Student: The target is a bacterial DUF1573 domain-containing protein.

Target sequence: MKKLTALFAAMALFAVVGMAQQEAAPAQQQQPAEGPVMTFETTEIDYGTIEKGSDPLRVFKFKNTGTEPLVIKNARGSCGCTVPKWPKEPIMPGEEGVIEVRYDTNRIGPFTKTVTLTTNEAVERHVLRIKGKVVSPAPKEEGVPASKSGF

Starting minibinder: SNEEEERENKRIRRRQLERMIKIFNFFMKLAKNEKQKEELRKILRRYWKRFLEIVAKKLKPEDLEKELKALLAEMEKEIEKVVASNQ

This is the structural model for those sequences.
């Protein structure tokens, strides 16, 4: 009885709510995305110009902006020189986390590298990018034998 | 072949992870207070660790699926007890 009444009331009321056509932009597409959603503060970090052996560590901050637990299944650098570390535990809706990335700062020269994350999201892949340039430390002028030009 | 087994194991892990999360989400909606919600989060984290331990055994597909299904059944029972209690 009440179930049937609810169906009729819903049908009658929501037939008049044919105004659903007026919801041309349903939810303005602003509703929280269902499922896990990994949202990064930034997806690129520039180390800048750094000396050989400088601090290798940079951190990508993210939040689970979805409605379900987020699981990071894997993370892989584009080379052995780029090593990610990530939370292995589920990240609950609204919780934050970080991806630690270590680049081998003993490698002289410019670099552009990526970290690919695989998650339990519908579109499961995220790509993070690091860039910078590693230079040698300036020679010390007190090094006497290096009196090349004789000035 | 090992490639076929690896592909099948990836499919099994994906399906069982999705089911694990579905079970958790269903009972989170039934949780009565923040204490129960926190207990469910602790349970999920503990069973996720065990999920990873089973995956690390590198089992044949049939054995992998059997062990993961058994794990999830155990988790569901533990979660049910938390939500059923008033504690």

Tutor: All structures and binding outcomes here are computed predictions, and none comes from an assay.

Student: The first mutant is p.Lys49Arg, on the binder's second helix, where the lysine has no lasting contact with the target. What happens?

Tutor: It is expected to hurt, so the starting sequence remains the working design. The mutant cannot be placed reliably on the target, and the contacts don't explain why so conservative a substitution matters.

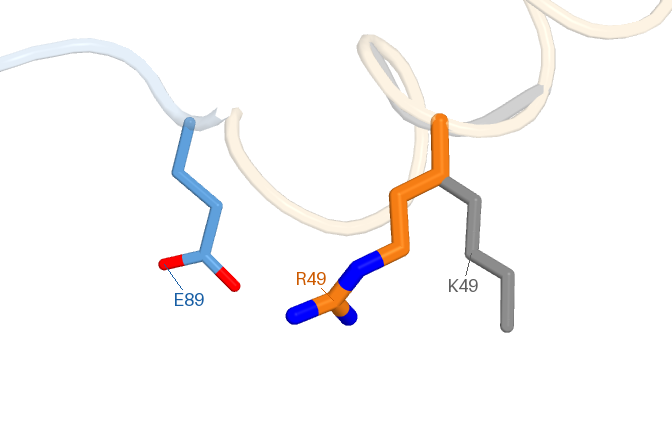
Binder p.Lys49Arg is overlaid on the earlier pose near target Glu89, with the old side chain gray, the new one orange and target residues blue. Each close-up shows one of several predicted models, with close polar atoms joined by dashes; the text counts only contacts that most of the models share.

Student: What about p.Asn25Tyr with p.Leu44Phe? Asn25, on the first helix, hydrogen-bonds to target Glu68, while Leu44, on the second, rests against target Pro69, Pro90 and Met92.

Tutor: Predicted affinity decreases sharply, and no dependable binding mode emerges. The larger rings may crowd the interface, but neither substitution can be blamed individually.

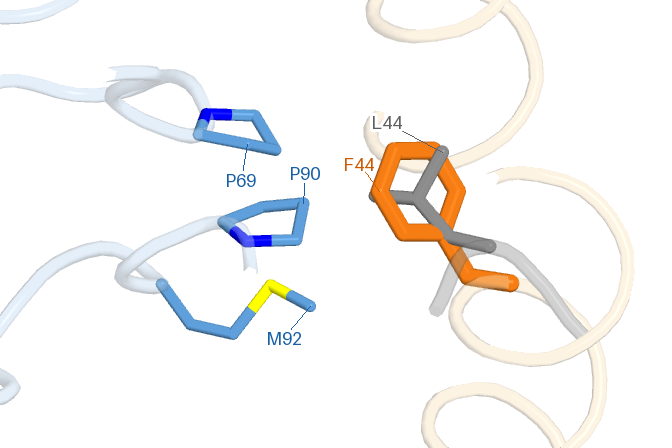
Binder p.Leu44Phe is shown with target Pro69, Pro90 and Met92.

Student: Phe24, on the binder's first helix, touches target Pro69 and Met92. How does p.Phe24Trp fare?

Tutor: It scores below the working design. Tryptophan touches the same residues, and binder Arg14 gains a salt bridge to target Glu124, so the contacts offer no clear explanation. Perhaps the bigger ring fits less comfortably.

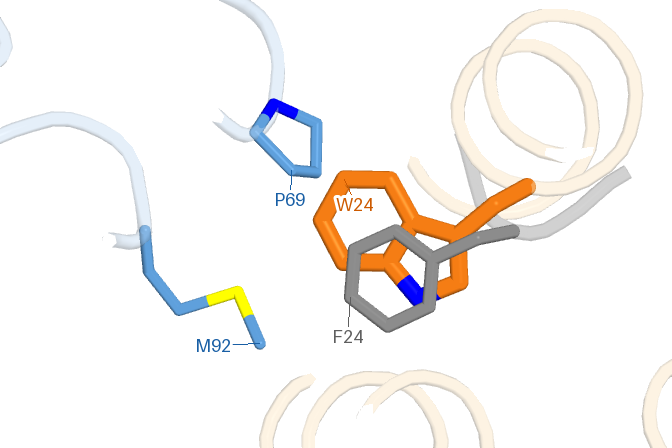
Binder p.Phe24Trp appears beside target Pro69 and Met92.

Student: And p.Phe24Gln, replacing that same ring?

Tutor: That is predicted to be strongly deleterious, and the binder's placement becomes uncertain. A polar amide probably covers proline and methionine poorly. Phe24 stays.

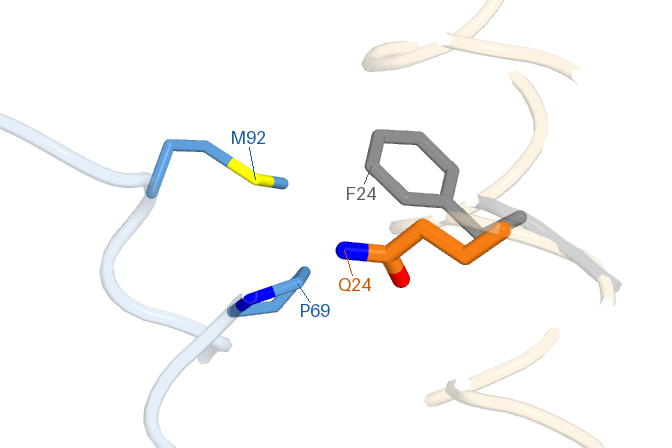
Binder p.Phe24Gln is overlaid on the earlier pose by target Pro69 and Met92.

Student: Arg14, on the first helix, sits near another positive charge, target Lys73. What does p.Arg14Asp do?

Tutor: Predicted affinity increases greatly, and this becomes the working design. Asp14 only grazes Lys73 in this model, so relief of charge repulsion is the likely reason. Elsewhere, binder Trp48 gains contact with target Glu89, and binder Phe24 loses contact with target Met92.

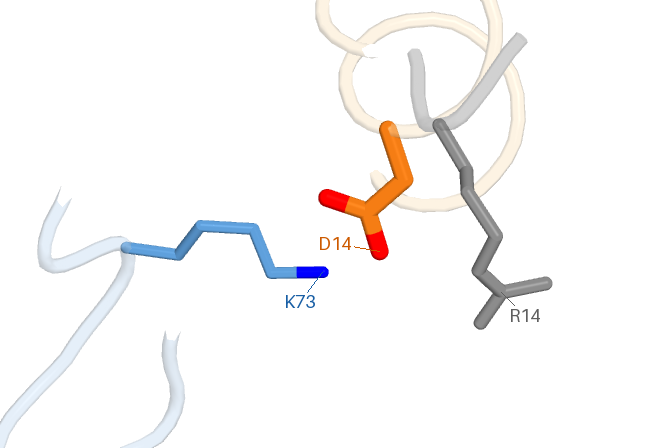
Binder p.Arg14Asp is shown with target Lys73.

Student: Next is p.Asn25Glu, replacing the hydrogen-bond partner of target Glu68.

Tutor: It scores far below the new working design. Glu25 lies against target Glu68 and Pro69, putting two negative charges together, where they probably repel. Binder Leu44 also loses its contact with target Pro90.

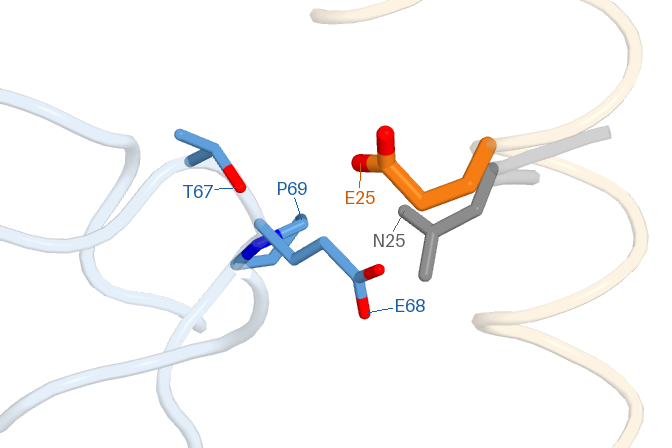
Binder p.Asn25Glu appears with target Thr67, Glu68 and Pro69.

Student: How about p.Arg41Leu with p.Trp48Asp, both on the second helix? Arg41 leans on target Met92. Trp48 covers target Val71, Glu89 and Pro90 and hydrogen-bonds to the backbone of Lys88.

Tutor: The pair is expected to hurt badly, and no reliable complex is predicted. Aspartate seems a poor match for valine and proline, but this mutant cannot separate the two effects.

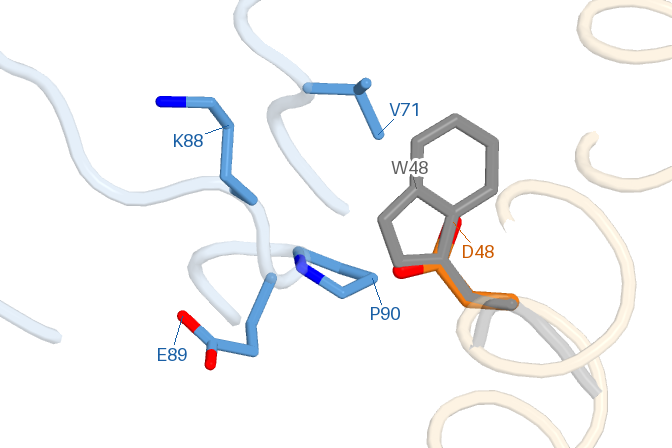
Binder p.Trp48Asp is overlaid on the earlier pose among target Val71, Lys88, Glu89 and Pro90.

Student: Then what does p.Arg41Leu do alone, beside target Met92?

Tutor: Predicted affinity decreases steeply, so Arg41 stays. Leucine still touches Met92. Binder Ile21 and Trp48 gain packing against target Val71 and Lys88 respectively, while binder Leu44 loses target Pro90. Those shifts hardly explain so large a drop, though arginine's reach or charge may matter. It also means the double mutant tells us little about Asp48.

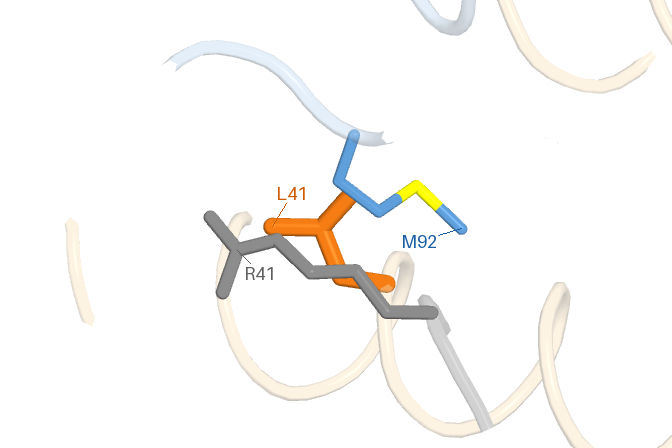
Binder p.Arg41Leu is shown with target Met92.

Student: And p.Trp48Leu? It replaces the ring that spans target Val71, Glu89 and Pro90 and bonds to the Lys88 backbone.

Tutor: It is predicted to be beneficial and joins Asp14 in the working design. Leucine keeps the Val71 and Pro90 contacts but gives up Glu89 and the hydrogen bond, while binder Arg45 now reaches Pro90. A smaller side chain may let the helix settle better against this loop.

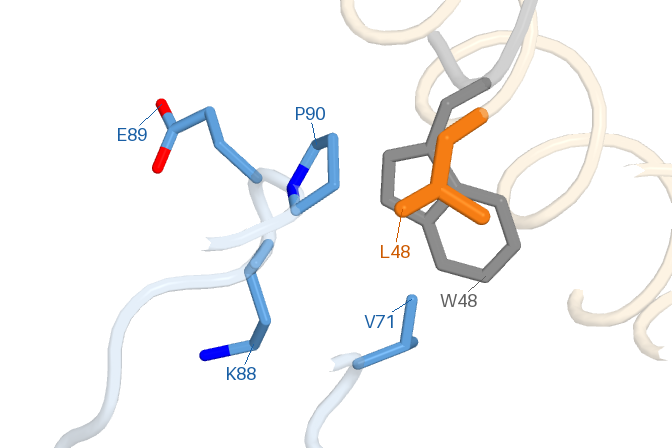
Binder p.Trp48Leu appears with target Val71, Lys88, Glu89 and Pro90.

Student: Binder Asn25 still hydrogen-bonds to target Glu68. What about p.Asn25Asp?

Tutor: It is expected to hurt severely, and the model finds no convincing placement. Aspartate is about the size of asparagine, but it is negative and lacks the amide donor. Together with the glutamate mutant, this points to repulsion from Glu68.

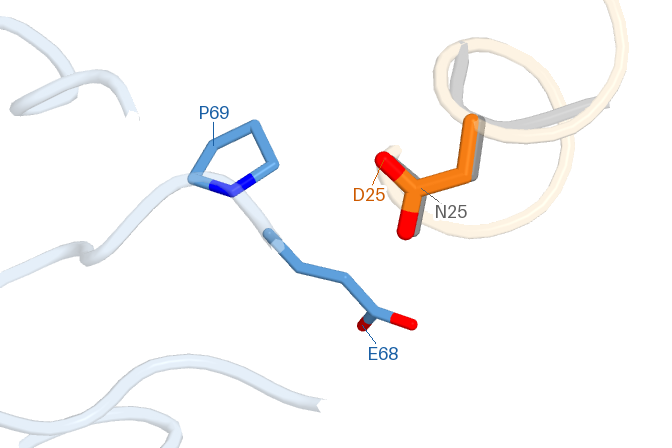
Binder p.Asn25Asp is overlaid on the earlier pose near target Glu68 and Pro69.

Student: In the working design, Asp14 now forms a salt bridge with target Lys73, though it also lies near the negative target Glu124. How does p.Asp14Tyr compare?

Tutor: It scores far lower, so Asp14 is kept. Tyrosine rests against Lys73 without pairing charges. The lost attraction may contribute, and a bulky ring may simply suit this spot poorly.

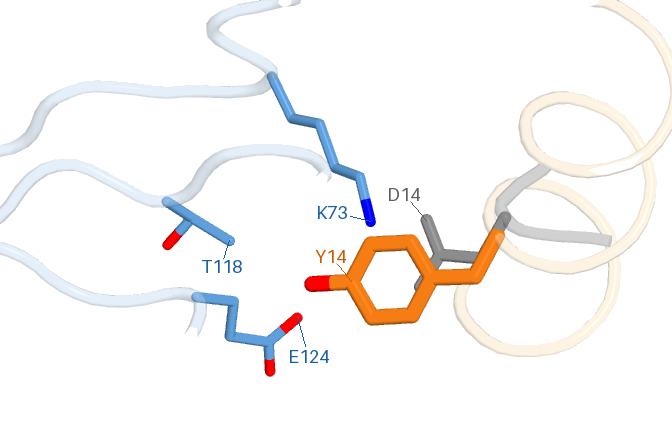
Binder p.Asp14Tyr is shown with target Lys73, Thr118 and Glu124.

Student: What of p.Asn25Ala with p.Leu48His? Asn25 has its hydrogen bond to target Glu68, and Leu48 touches target Val71 and Pro90.

Tutor: Together they are expected to help, and both enter the working design. Ala25 touches Glu68 without a hydrogen bond, and binder Lys22 gains a salt bridge to that glutamate. His48 contacts only Pro90, which binder Arg45 no longer reaches. The new bridge may outweigh the losses, but neither substitution can take the credit alone.

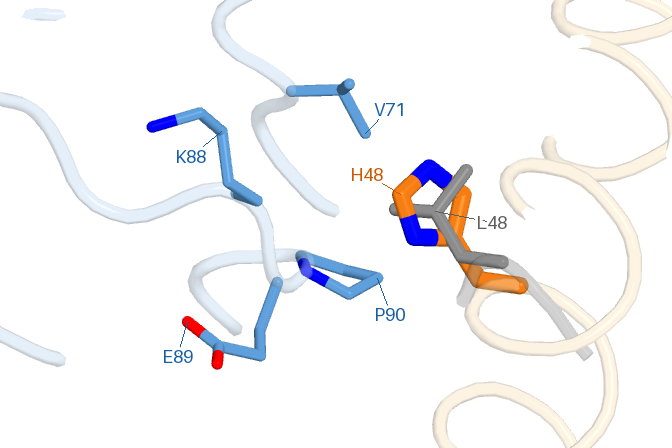
Binder p.Leu48His appears with target Val71, Lys88, Glu89 and Pro90.

Student: Arg13, on the binder's first helix, makes no consistent contact with the target. What does p.Arg13Tyr do?

Tutor: It is predicted to be neutral and is not carried forward. Tyrosine reaches target Lys73, but that extra contact apparently adds little.

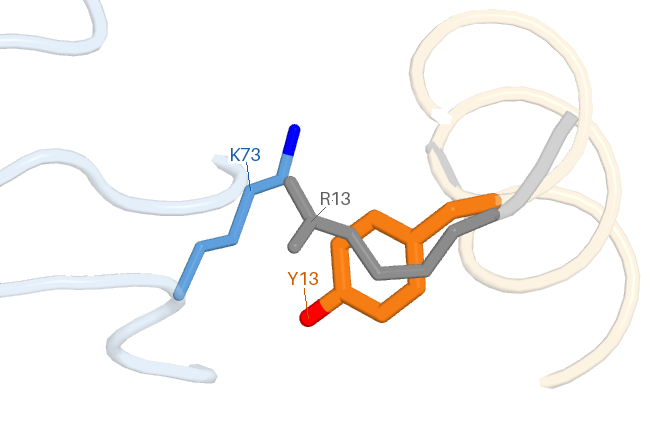
Binder p.Arg13Tyr is shown beside target Lys73.

Student: And p.Ala25Val, where the alanine sits against target Glu68?

Tutor: Predicted affinity is about unchanged, so Ala25 stays. Valine also touches Glu68, while the salt bridge from binder Lys22 disappears. Either valine compensates, or that bridge matters less than it seems.

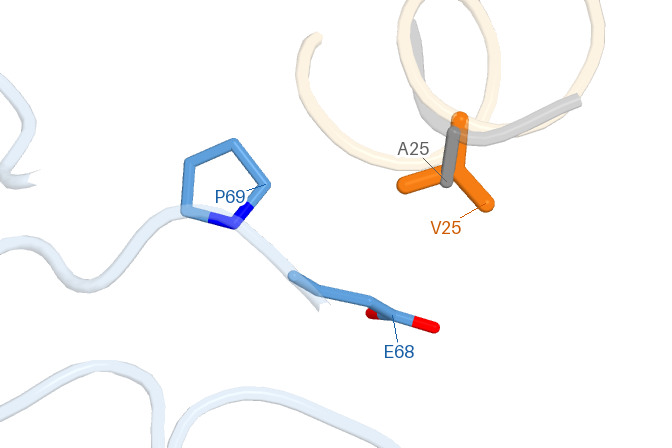
Binder p.Ala25Val appears with target Glu68 and Pro69.

Student: Back at binder Arg13, which has no regular partner on the target, what about p.Arg13Asn?

Tutor: It scores about level with the working design, which keeps arginine. Asparagine finds no stable partner either, suggesting a tolerant position at the edge of the interface.

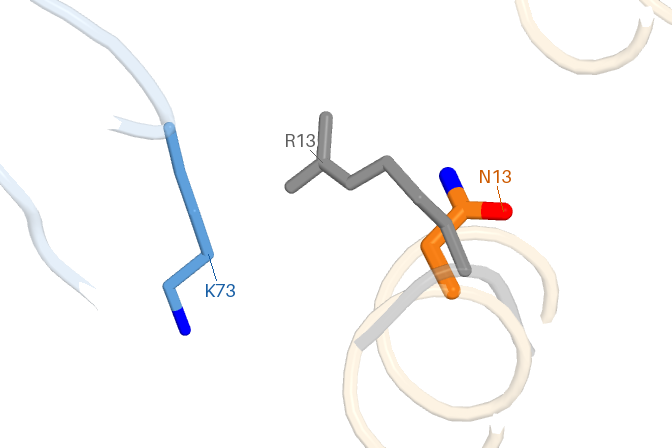
Binder p.Arg13Asn is shown with target Lys73.

Student: How does p.Asp14Ser fare, given that the aspartate touches target Lys73 and forms a salt bridge with it?

Tutor: It is expected to make little difference, and Asp14 remains. Serine hydrogen-bonds to Lys73, so a negative charge appears optional. Set beside arginine and tyrosine, these two suggest that the position favors a small polar partner for the lysine.

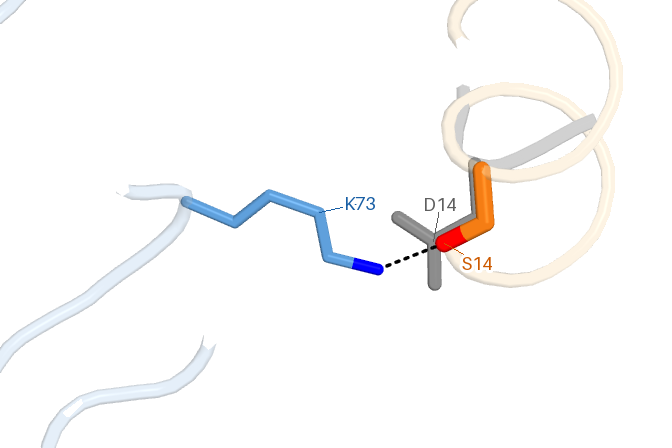
Binder p.Asp14Ser appears beside target Lys73.

Student: Which design is best overall?

Tutor: The one carrying p.Arg14Asp, p.Asn25Ala and p.Trp48His relative to the start. It scores far above the starting design, and its interface is predicted with confidence.

Final sequence: SNEEEERENKRIRDRQLERMIKIFAFFMKLAKNEKQKEELRKILRRYHKRFLEIVAKKLKPEDLEKELKALLAEMEKEIEKVVASNQ

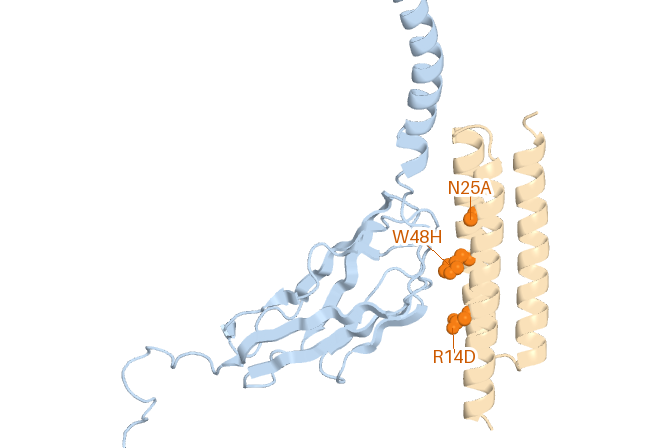
The whole final complex shows the target in pale blue and the binder in pale orange, with side chains that differ from the start as orange spheres.

Student: So what does this target want from a binder?

Tutor: The predictions favor two helices covering a nonpolar patch on the target's loops, with compatible charges around it. Binder Leu17 meets target Val71 and Lys73, binder Ile21 and Phe24 cover target Pro69, and binder Leu44 spans target Pro69, Pro90 and Met92. Binder Arg41 and Arg45 both rest on Met92, and Arg45 pairs with target Glu95. Of these, only positions 24 and 41 are varied alone: phenylalanine is preferred to tryptophan or glutamine at 24, and arginine to leucine at 41.

The models also favor aspartate or serine at binder position 14, facing target Lys73, and a compact uncharged residue such as alanine or valine at 25, facing target Glu68. At 48, over target Pro90, leucine is preferred to tryptophan, and histidine does well alongside Ala25. Above all, the predictions argue against arginine or tyrosine at 14, an acid at 25, glutamine at 24 and leucine at 41.